Changing a minibinder against an anti-sigma factor antagonist

The target is the anti-sigma factor antagonist from Sphingobacteriales bacterium UPWRP_1.

Target sequence: MEIYQSKMSDGILILSIAGDLDAGSSIEMDRVISEALKNKHYRIFIDCKMLNYISSAGLGVFISHKENVEEKDGSFVFYHMNEKVYNVFELLGLHNIFSIVSNEHDARKLMPYEKN

Starting binder sequence: MLTVREQVERLLRYFRRHARTRREARRLQRRVLRALAEEGESPGLPDFVRVLFHIVMRGLAEGDEEQLAERLRVLVQMSPDDAQRVLRVLDRIL

Predicted complex (target, then binder):
Amino acid sequence: MEIYQSKMSDGILILSIAGDLDAGSSIEMDRVISEALKNKHYRIFIDCKMLNYISSAGLGVFISHKENVEEKDGSFVFYHMNEKVYNVFELLGLHNIFSIVSNEHDARKLMPYEKN
Amino acid sequence: MLTVREQVERLLRYFRRHARTRREARRLQRRVLRALAEEGESPGLPDFVRVLFHIVMRGLAEGDEEQLAERLRVLVQMSPDDAQRVLRVLDRIL
């Protein structure tokens, strides 16, 4: 797995990832997310366009941070997910608890309303 | 090593006895994670446990044991070595 792009856009951290998110590479993903939360970046997009595979370890990273992110009115939004990766989420019932959309435009529609 | 089916059956048996509520499941999860840390963890094993207990707690909330069993089967098939490590820990602490 490689994080080939990491950028801030309108208060959103966008991580573009490639390859396989497995037991070894999940350590780096966990470190990046942990650092983001330390820096108060709670709105995190995961661009899956180049992501080929996700293991249980990769899923566990996102699950381990989900509560903390949501407590700060943030969220994870995944997009460009291929059918193979989406099937893993679906078979484990995770498609109902994570926001998975087609593209970045749709992901931005899900941003928490900061209002008032 | 047990087959996937045997691993799932053993896991379900442990959860029926020791993780009947969200609180019991969270407590058991902490015990398993602690025991794995004492044995010297492998990369990814704590995260496997997090997915495992997330599925358990969802099964409790939904009240759907058939769906729980199906999700466990999928998870165990993805990582049967990790499932075996967890079962060994459960045999020891329970």

Every structure and every shift in binding described here comes from computation, not experiment.

Problem: The starting binder is our first reference. Its Arg26, in helix 2, grazes target Glu67, and its Asp47, in helix 3, rests on target Ala57 and Gly60. Does changing Arg26 to Tyr and Asp47 to Thr reduce predicted binding?

Solution: Yes, sharply, so the reference stays. Tyr26 makes no lasting contact, while Thr47 keeps the same partners. The contacts do not explain so large a drop.

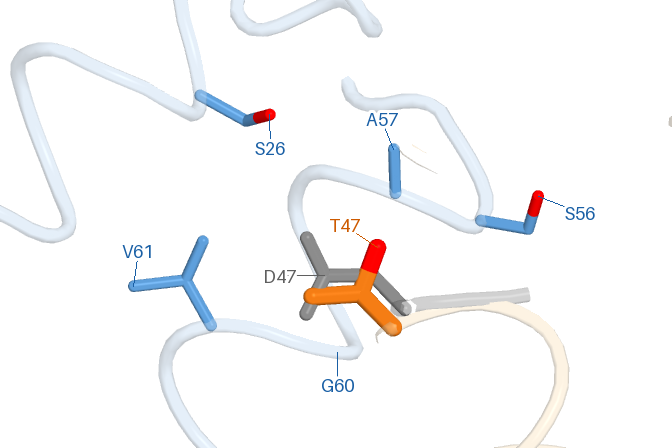
Binder Asp47 to Thr near target Ala57 and Gly60, with the old side chain gray, the new one orange and target residues blue. In every panel, a dashed line is a polar contact in that particular model; the description keeps to bonds found in a majority of the models.

Problem: Binder Leu75, in helix 4, lightly brushes target Ser56 and Leu92. True or false: Leu75 to His makes a weaker predicted binder.

Solution: True, much weaker, and we discard it. His75 hydrogen-bonds to target Ser56 and meets Ala57, but binder Arg58 and Ser79 lose their hydrogen bonds to the target. The polar ring may make room for itself by unsettling the surrounding interface.

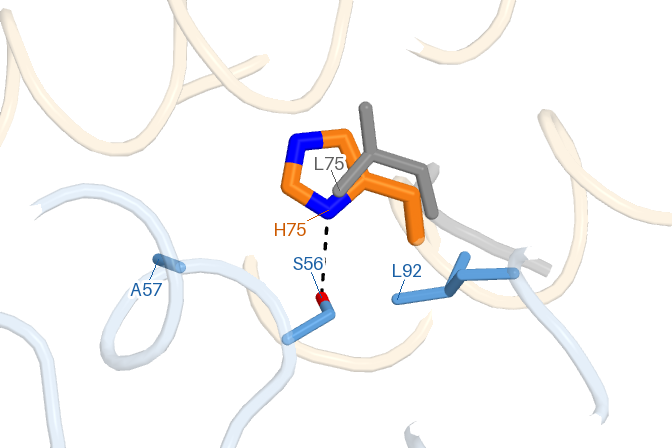
Binder Leu75 to His beside target Ser56, Ala57 and Leu92.

Problem: Return to binder Asp47, lying against target Ala57 and Gly60. With Asp47 to Asn alone, is the binder predicted to hold on as well as before?

Solution: Yes, and even better, making this the reference. Asn47 keeps both contacts, reaches target Val61 and hydrogen-bonds to the backbone of target Ala57. A neutral amide can donate a hydrogen bond where a carboxylate cannot, and is probably easier to bury against these uncharged residues.

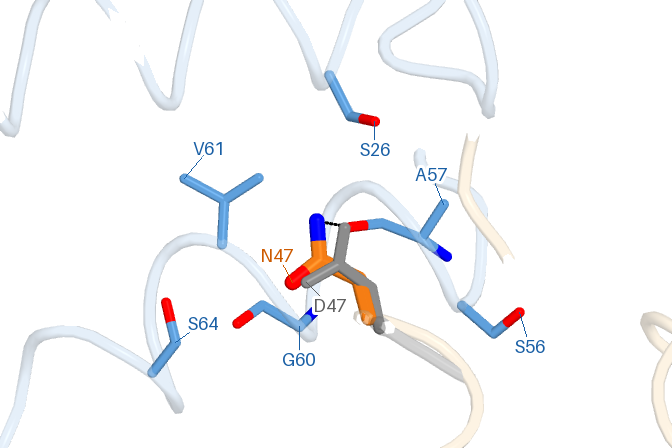
Binder Asp47 to Asn beside target Ala57, Gly60 and Val61.

Problem: In binder helix 3, Arg50 leans on target Ser64 and Arg58 hydrogen-bonds to the backbone of target Gly93. Binder Ser79, in a loop, hydrogen-bonds to target Ser56. Is changing Arg50 to Phe, Arg58 to Gln and Ser79 to Thr neutral for predicted binding?

Solution: Yes, neutral, and the reference stands. Each replacement preserves its predecessor's interaction, suggesting that neither arginine's charge is essential.

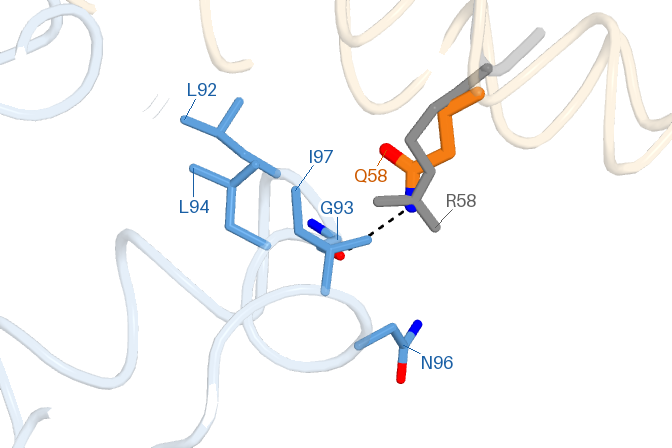
Binder Arg58 to Gln near target Gly93 and Ile97.

Problem: Binder Gly44, in helix 3, skims target Ala23 and Ala57; Arg50 meets target Ser64; Leu75 skims target Ser56 and Leu92. Does changing Gly44 to Gln, Arg50 to Phe and Leu75 to Asn reduce predicted binding?

Solution: Yes, greatly, and none is kept. Gln44 settles on target Ala23 and Phe50 stays on Ser64. Asn75 hydrogen-bonds to target Ser56 while binder Ser79 loses that bond. The resemblance to His75 makes Asn75 a suspect, though it is not isolated.

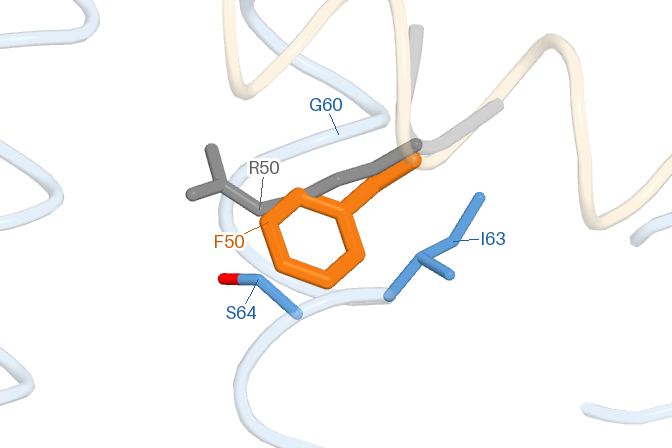
Binder Arg50 to Phe beside target Ile63 and Ser64.

Problem: Binder Asn47 bonds to the backbone of target Ala57, and Val51, a helical turn along, nestles against target Leu59 and Ile63. True or false: Asn47 to Val with Val51 to Ile weakens predicted binding.

Solution: True, severely, and the reference remains. The variant cannot be placed reliably on the target, so its contacts are unknown. Valine's side chain cannot hydrogen-bond, and the larger isoleucine may crowd its site; either could matter.

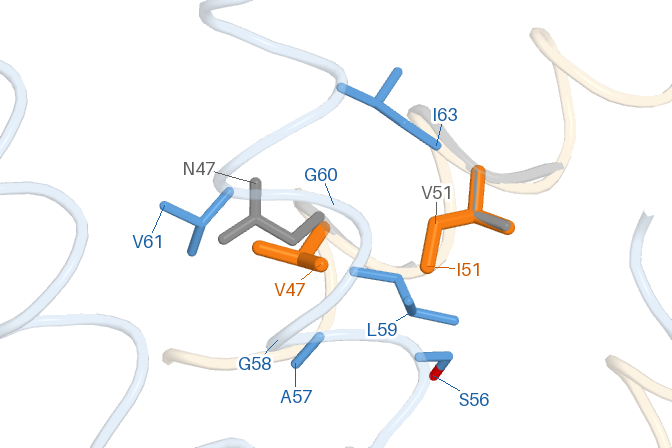
Binder Asn47 to Val and Val51 to Ile, laid onto the reference's pose near target Ala57, Leu59 and Ile63.

Problem: Binder Val51 sits on target Leu59 and Ile63, with Leu75 just reaching target Ser56 and Leu92. After Val51 to Phe and Leu75 to Tyr, is the predicted hold as good as before?

Solution: No, it is far poorer, and both are dropped. Phe51 adds target Ser56, Leu92 and Leu94 to its partners, and Tyr75 presses on Ser56, but binder Ser79 loses its hydrogen bond. Two aromatic rings may overfill the space: touching more need not mean fitting better.

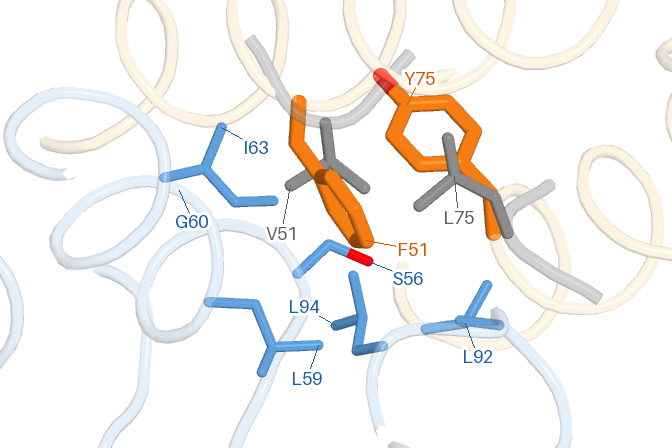
Binder Val51 to Phe and Leu75 to Tyr among target Ser56, Leu59, Ile63 and Leu92.

Problem: Take binder Val51 alone, still against target Leu59 and Ile63. Is Val51 to Pro neutral for predicted binding?

Solution: No, it is highly detrimental, so valine stays. Pro51 trades target Leu59 for Gly60, and binder Asn47 loses target Val61. Proline lacks the backbone hydrogen a helix needs and probably distorts helix 3.

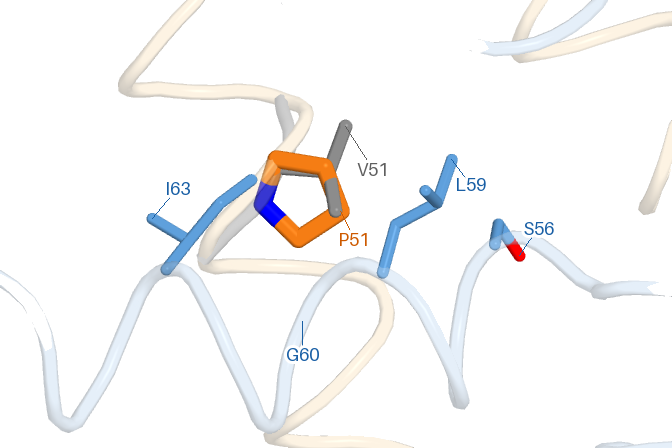
Binder Val51 to Pro beside target Leu59, Gly60 and Ile63.

Problem: Binder Gly44 grazes target Ala23 and Ala57, His54 in helix 3 lies on target Ile63 and Ile97, and Ser79 hydrogen-bonds to target Ser56. Does changing all three to Ala reduce predicted binding?

Solution: No, it increases it, and this becomes the reference. Ala44 meets target Ala23, Ala54 retains Ile63, and Ala79 only brushes Ser56. Binder Arg58 loses its hydrogen bond, but Val51, Ile55 and Arg71 gain target Ser56, Leu92 and Gly93, respectively. Removing histidine's bulk may let the surfaces settle closer, and alanine favors helices more than glycine does, but the credit cannot be divided.

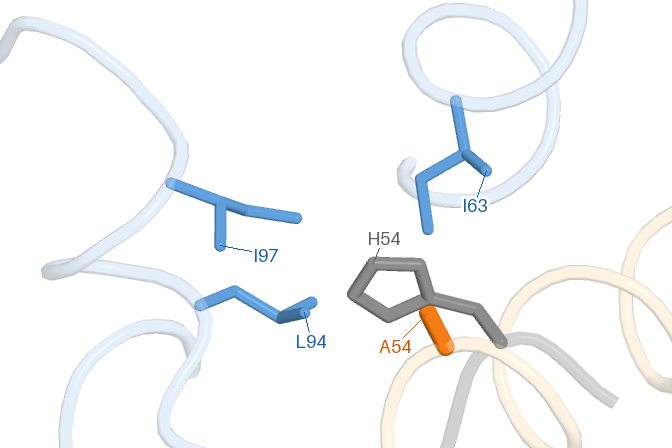
Binder His54 to Ala near target Ile63, Leu94 and Ile97.

Problem: Binder Arg58 now rests on target Ile97, while Val89, in helix 5, has no regular target partner. True or false: Arg58 to Leu with Val89 to Thr makes a weaker predicted binder.

Solution: False, it becomes stronger, and both enter the reference. Leu58 covers target Gly93 and Ile97, although binder Pro43 loses target Ile27. Thr89 stays out of contact. Leucine plausibly suits this nonpolar patch better than a charged side chain, though it is not tested alone.

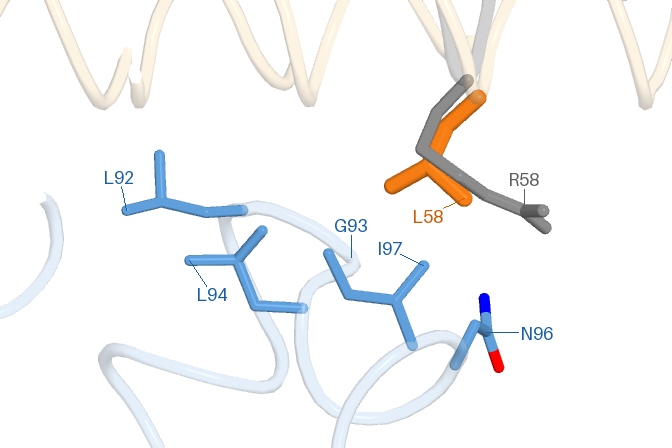
Binder Arg58 to Leu beside target Gly93, Leu94 and Ile97.

Problem: Binder Ile55 contacts target Leu92, Leu58 covers target Gly93 and Ile97, and Leu75 brushes target Ser56 and Leu92. With Ile55 to Ala, Leu58 to Phe and Leu75 to Ala, is the binder predicted to hold on as well?

Solution: No, far less well, so the reference is unchanged. Phe58 adds target Leu94, but Ala55 loses contact, Ala75 only skims Leu92, and binder Val51 shifts from target Leu59 and Ile63 to Leu92. Shrinking two hydrophobic side chains while enlarging another probably spoils the fit.

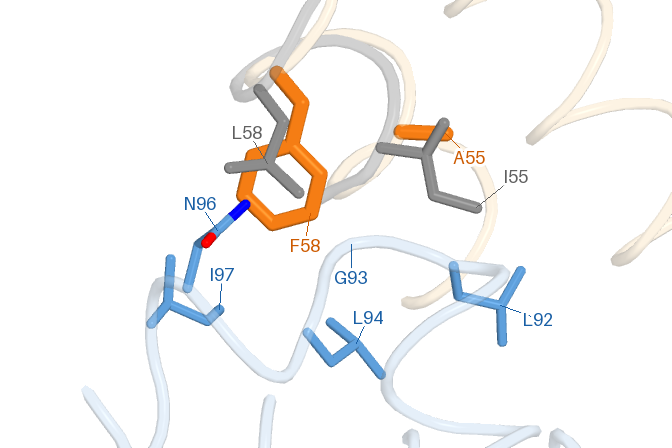
Binder Leu58 to Phe and Ile55 to Ala near target Leu92, Gly93 and Ile97.

Problem: Binder Thr3, in a loop, makes no steady contact; Leu58 lies on target Gly93 and Ile97; Val74, in helix 4, lies on target Leu91 and Leu92. Is changing Thr3 to Ser, Leu58 to Gln and Val74 to Thr neutral for predicted binding?

Solution: Yes, neutral, and we keep the reference. Ser3 remains uninvolved, and Thr74, shaped like valine, keeps both leucines. Gln58 gives up target Ile97 but hydrogen-bonds to the backbone of Leu92 and Gly93, which may compensate.

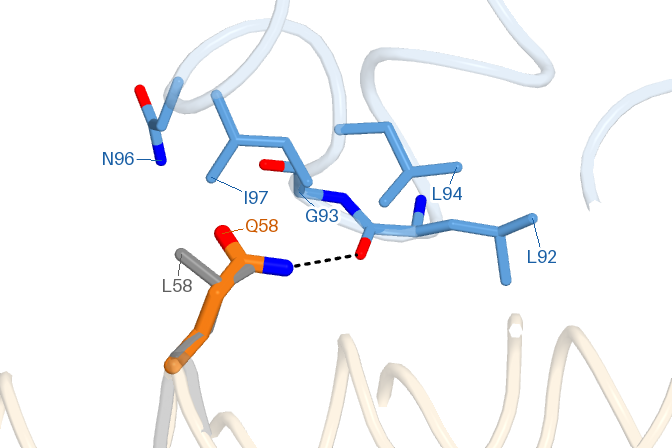
Binder Leu58 to Gln beside target Leu92, Gly93 and Ile97.

Problem: Binder Ala44 is now only lightly against target Ala23 and Ala57, and Val51 contacts target Ser56, Leu59 and Ile63. Does Ala44 to Val with Val51 to Leu reduce predicted binding?

Solution: No, binding holds, though neither change is adopted. Val44 rests on target Ala23, Leu51 exchanges Ile63 for Leu94, and binder Asn47 loses its bond to target Ala57. The new packing may offset that loss, with flexible leucine finding room at position 51.

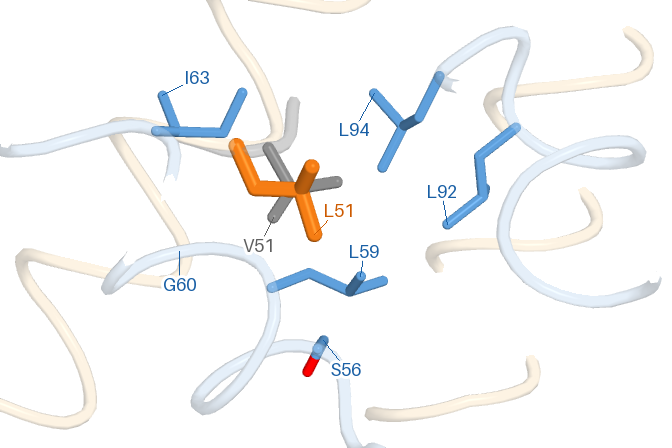
Binder Val51 to Leu among target Leu59, Ile63 and Leu94.

Problem: Binder Gln29, in helix 2, has no lasting target contact. True or false: Gln29 to Glu weakens predicted binding.

Solution: False; binding barely shifts, and the reference stays. Glu29 also makes no contact, so its charge is probably too remote to matter.

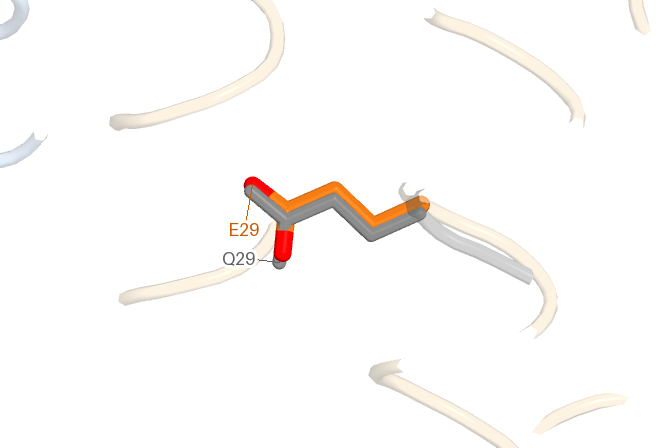
Binder Gln29 to Glu, with no target residue close enough to draw.

Problem: Binder Arg71, in helix 4, lies along target Leu92 and Gly93, and Leu75 grazes target Ser56 and Leu92. After Arg71 to Gln and Leu75 to Glu, is the predicted hold as good as before?

Solution: No, it is much worse, and both are discarded. Gln71 loses target Gly93. Glu75 hydrogen-bonds to target Ser56, while binder Asn47 loses its bond to target Ala57. Again a polar residue at 75 accompanies a broken bond elsewhere, and burying its charge may add to the cost.

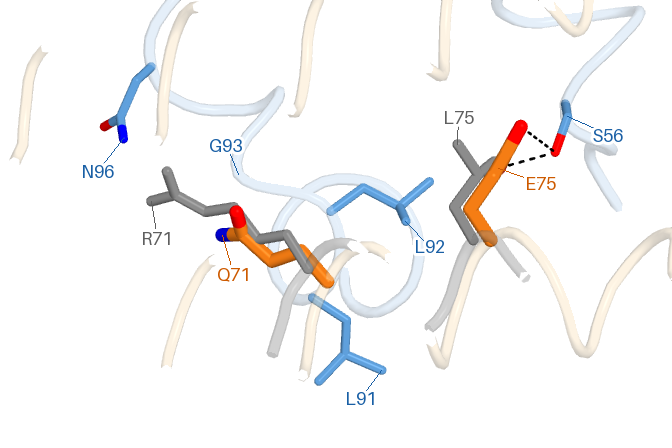
Binder Arg71 to Gln and Leu75 to Glu near target Ser56, Leu92 and Gly93.

Problem: Binder Val51 contacts target Ser56, Leu59 and Ile63; Arg71 contacts target Leu92 and Gly93; Ala79 skims target Ser56. Is changing Val51 to Ile, Arg71 to Lys and Ala79 to Leu neutral for predicted binding?

Solution: No, it is strongly detrimental, and the reference stands. Lys71 and Leu79 keep their predecessors' contacts, but Ile51 swaps target Leu59 for Gly60, and binder Met78 loses target Ser55 and Val88. Both steps containing Ile51 fare badly, hinting at a poor fit, though neither isolates it.

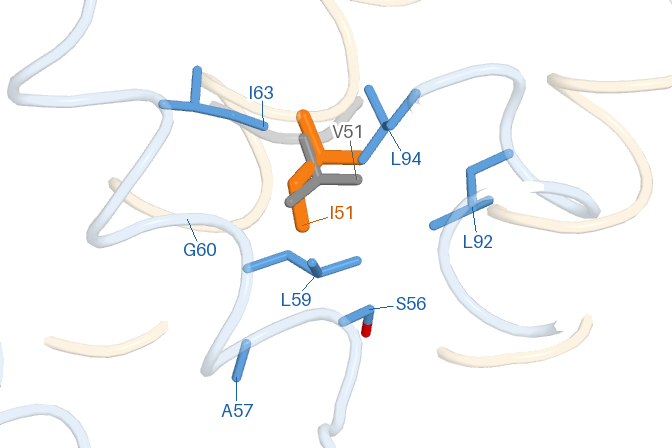
Binder Val51 to Ile beside target Leu59, Gly60 and Ile63.

Problem: Binder Ala54 now just brushes target Ile63, Leu94 and Ile97. Does Ala54 to Ser reduce predicted binding?

Solution: No, binding holds, and alanine stays. Ser54 still skims target Ile63 and Leu94. So light a contact apparently leaves room for a hydroxyl.

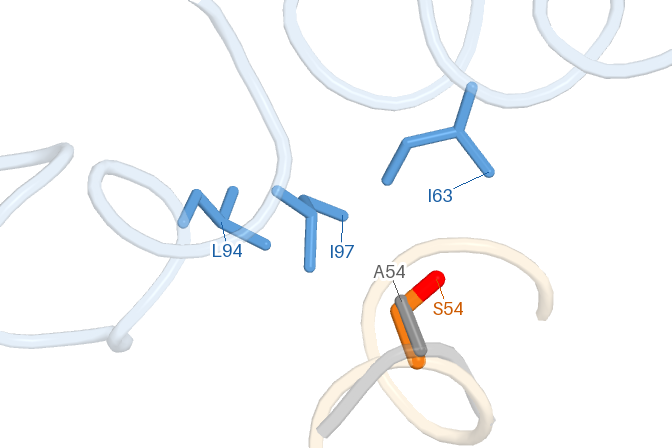
Binder Ala54 to Ser near target Ile63, Leu94 and Ile97.

Problem: Binder Ala35 and Leu36, in helix 2, and Asp81, in helix 5, have no steady target partners. True or false: Ala35 to Arg, Leu36 to Ala and Asp81 to Glu together weaken predicted binding.

Solution: False; binding scarcely moves, and none is kept. The replacements also stay out of contact, which probably explains the indifference.

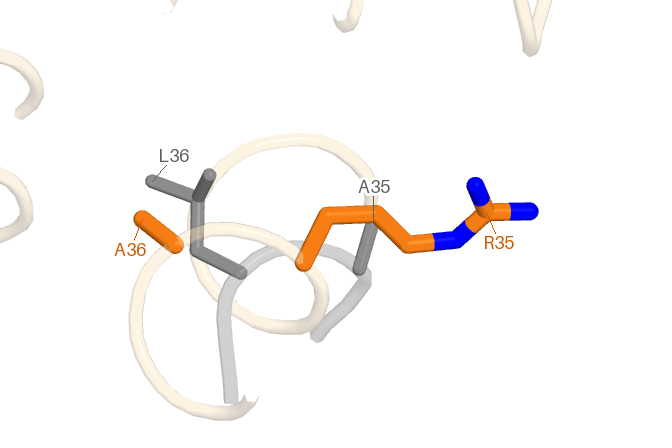
Binder Ala35 to Arg and Leu36 to Ala, with no target residue near enough to show.

The best design carries Gly44 to Ala, Asp47 to Asn, His54 to Ala, Arg58 to Leu, Ser79 to Ala and Val89 to Thr. It is predicted to bind far better than the start, with a confidently modelled interface.

Final binder sequence: MLTVREQVERLLRYFRRHARTRREARRLQRRVLRALAEEGESPALPNFVRVLFAIVMLGLAEGDEEQLAERLRVLVQMAPDDAQRVLRTLDRIL

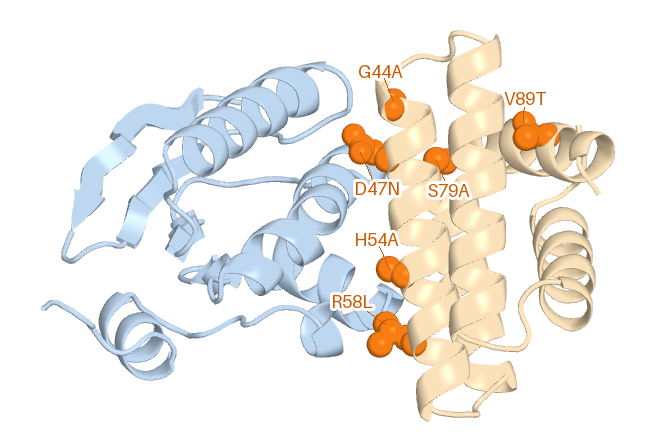
The final complex, with the target pale blue, the binder pale orange and side chains that differ from the start as orange spheres.

What does this target want? The predictions favor a close, largely nonpolar fit from binder helices 3 and 4. In helix 3, they favor a neutral amide at 47 bonding to the backbone of target Ala57, valine or possibly leucine at 51 against target Leu59, and Ile55 on target Leu92. Position 58 takes leucine against target Gly93 and Ile97, or glutamine bonding to the nearby backbone. Arg50 meets target Ile63 and Ser64 but appears replaceable, and small residues suit 54 and 79.

In helix 4, the modelled interface rests on Arg71 over target Leu92 and Gly93, valine or similarly shaped threonine at 74 on target Leu91 and Leu92, and Met78 on target Ser55, Ser56 and Val88. The predictions favor keeping Leu75 despite its light contact, since every variant replacing it fares much worse. They argue against proline at 51 and, less certainly, isoleucine or phenylalanine there, and against gaining a hydrogen bond to target Ser56 at the expense of the surrounding fit.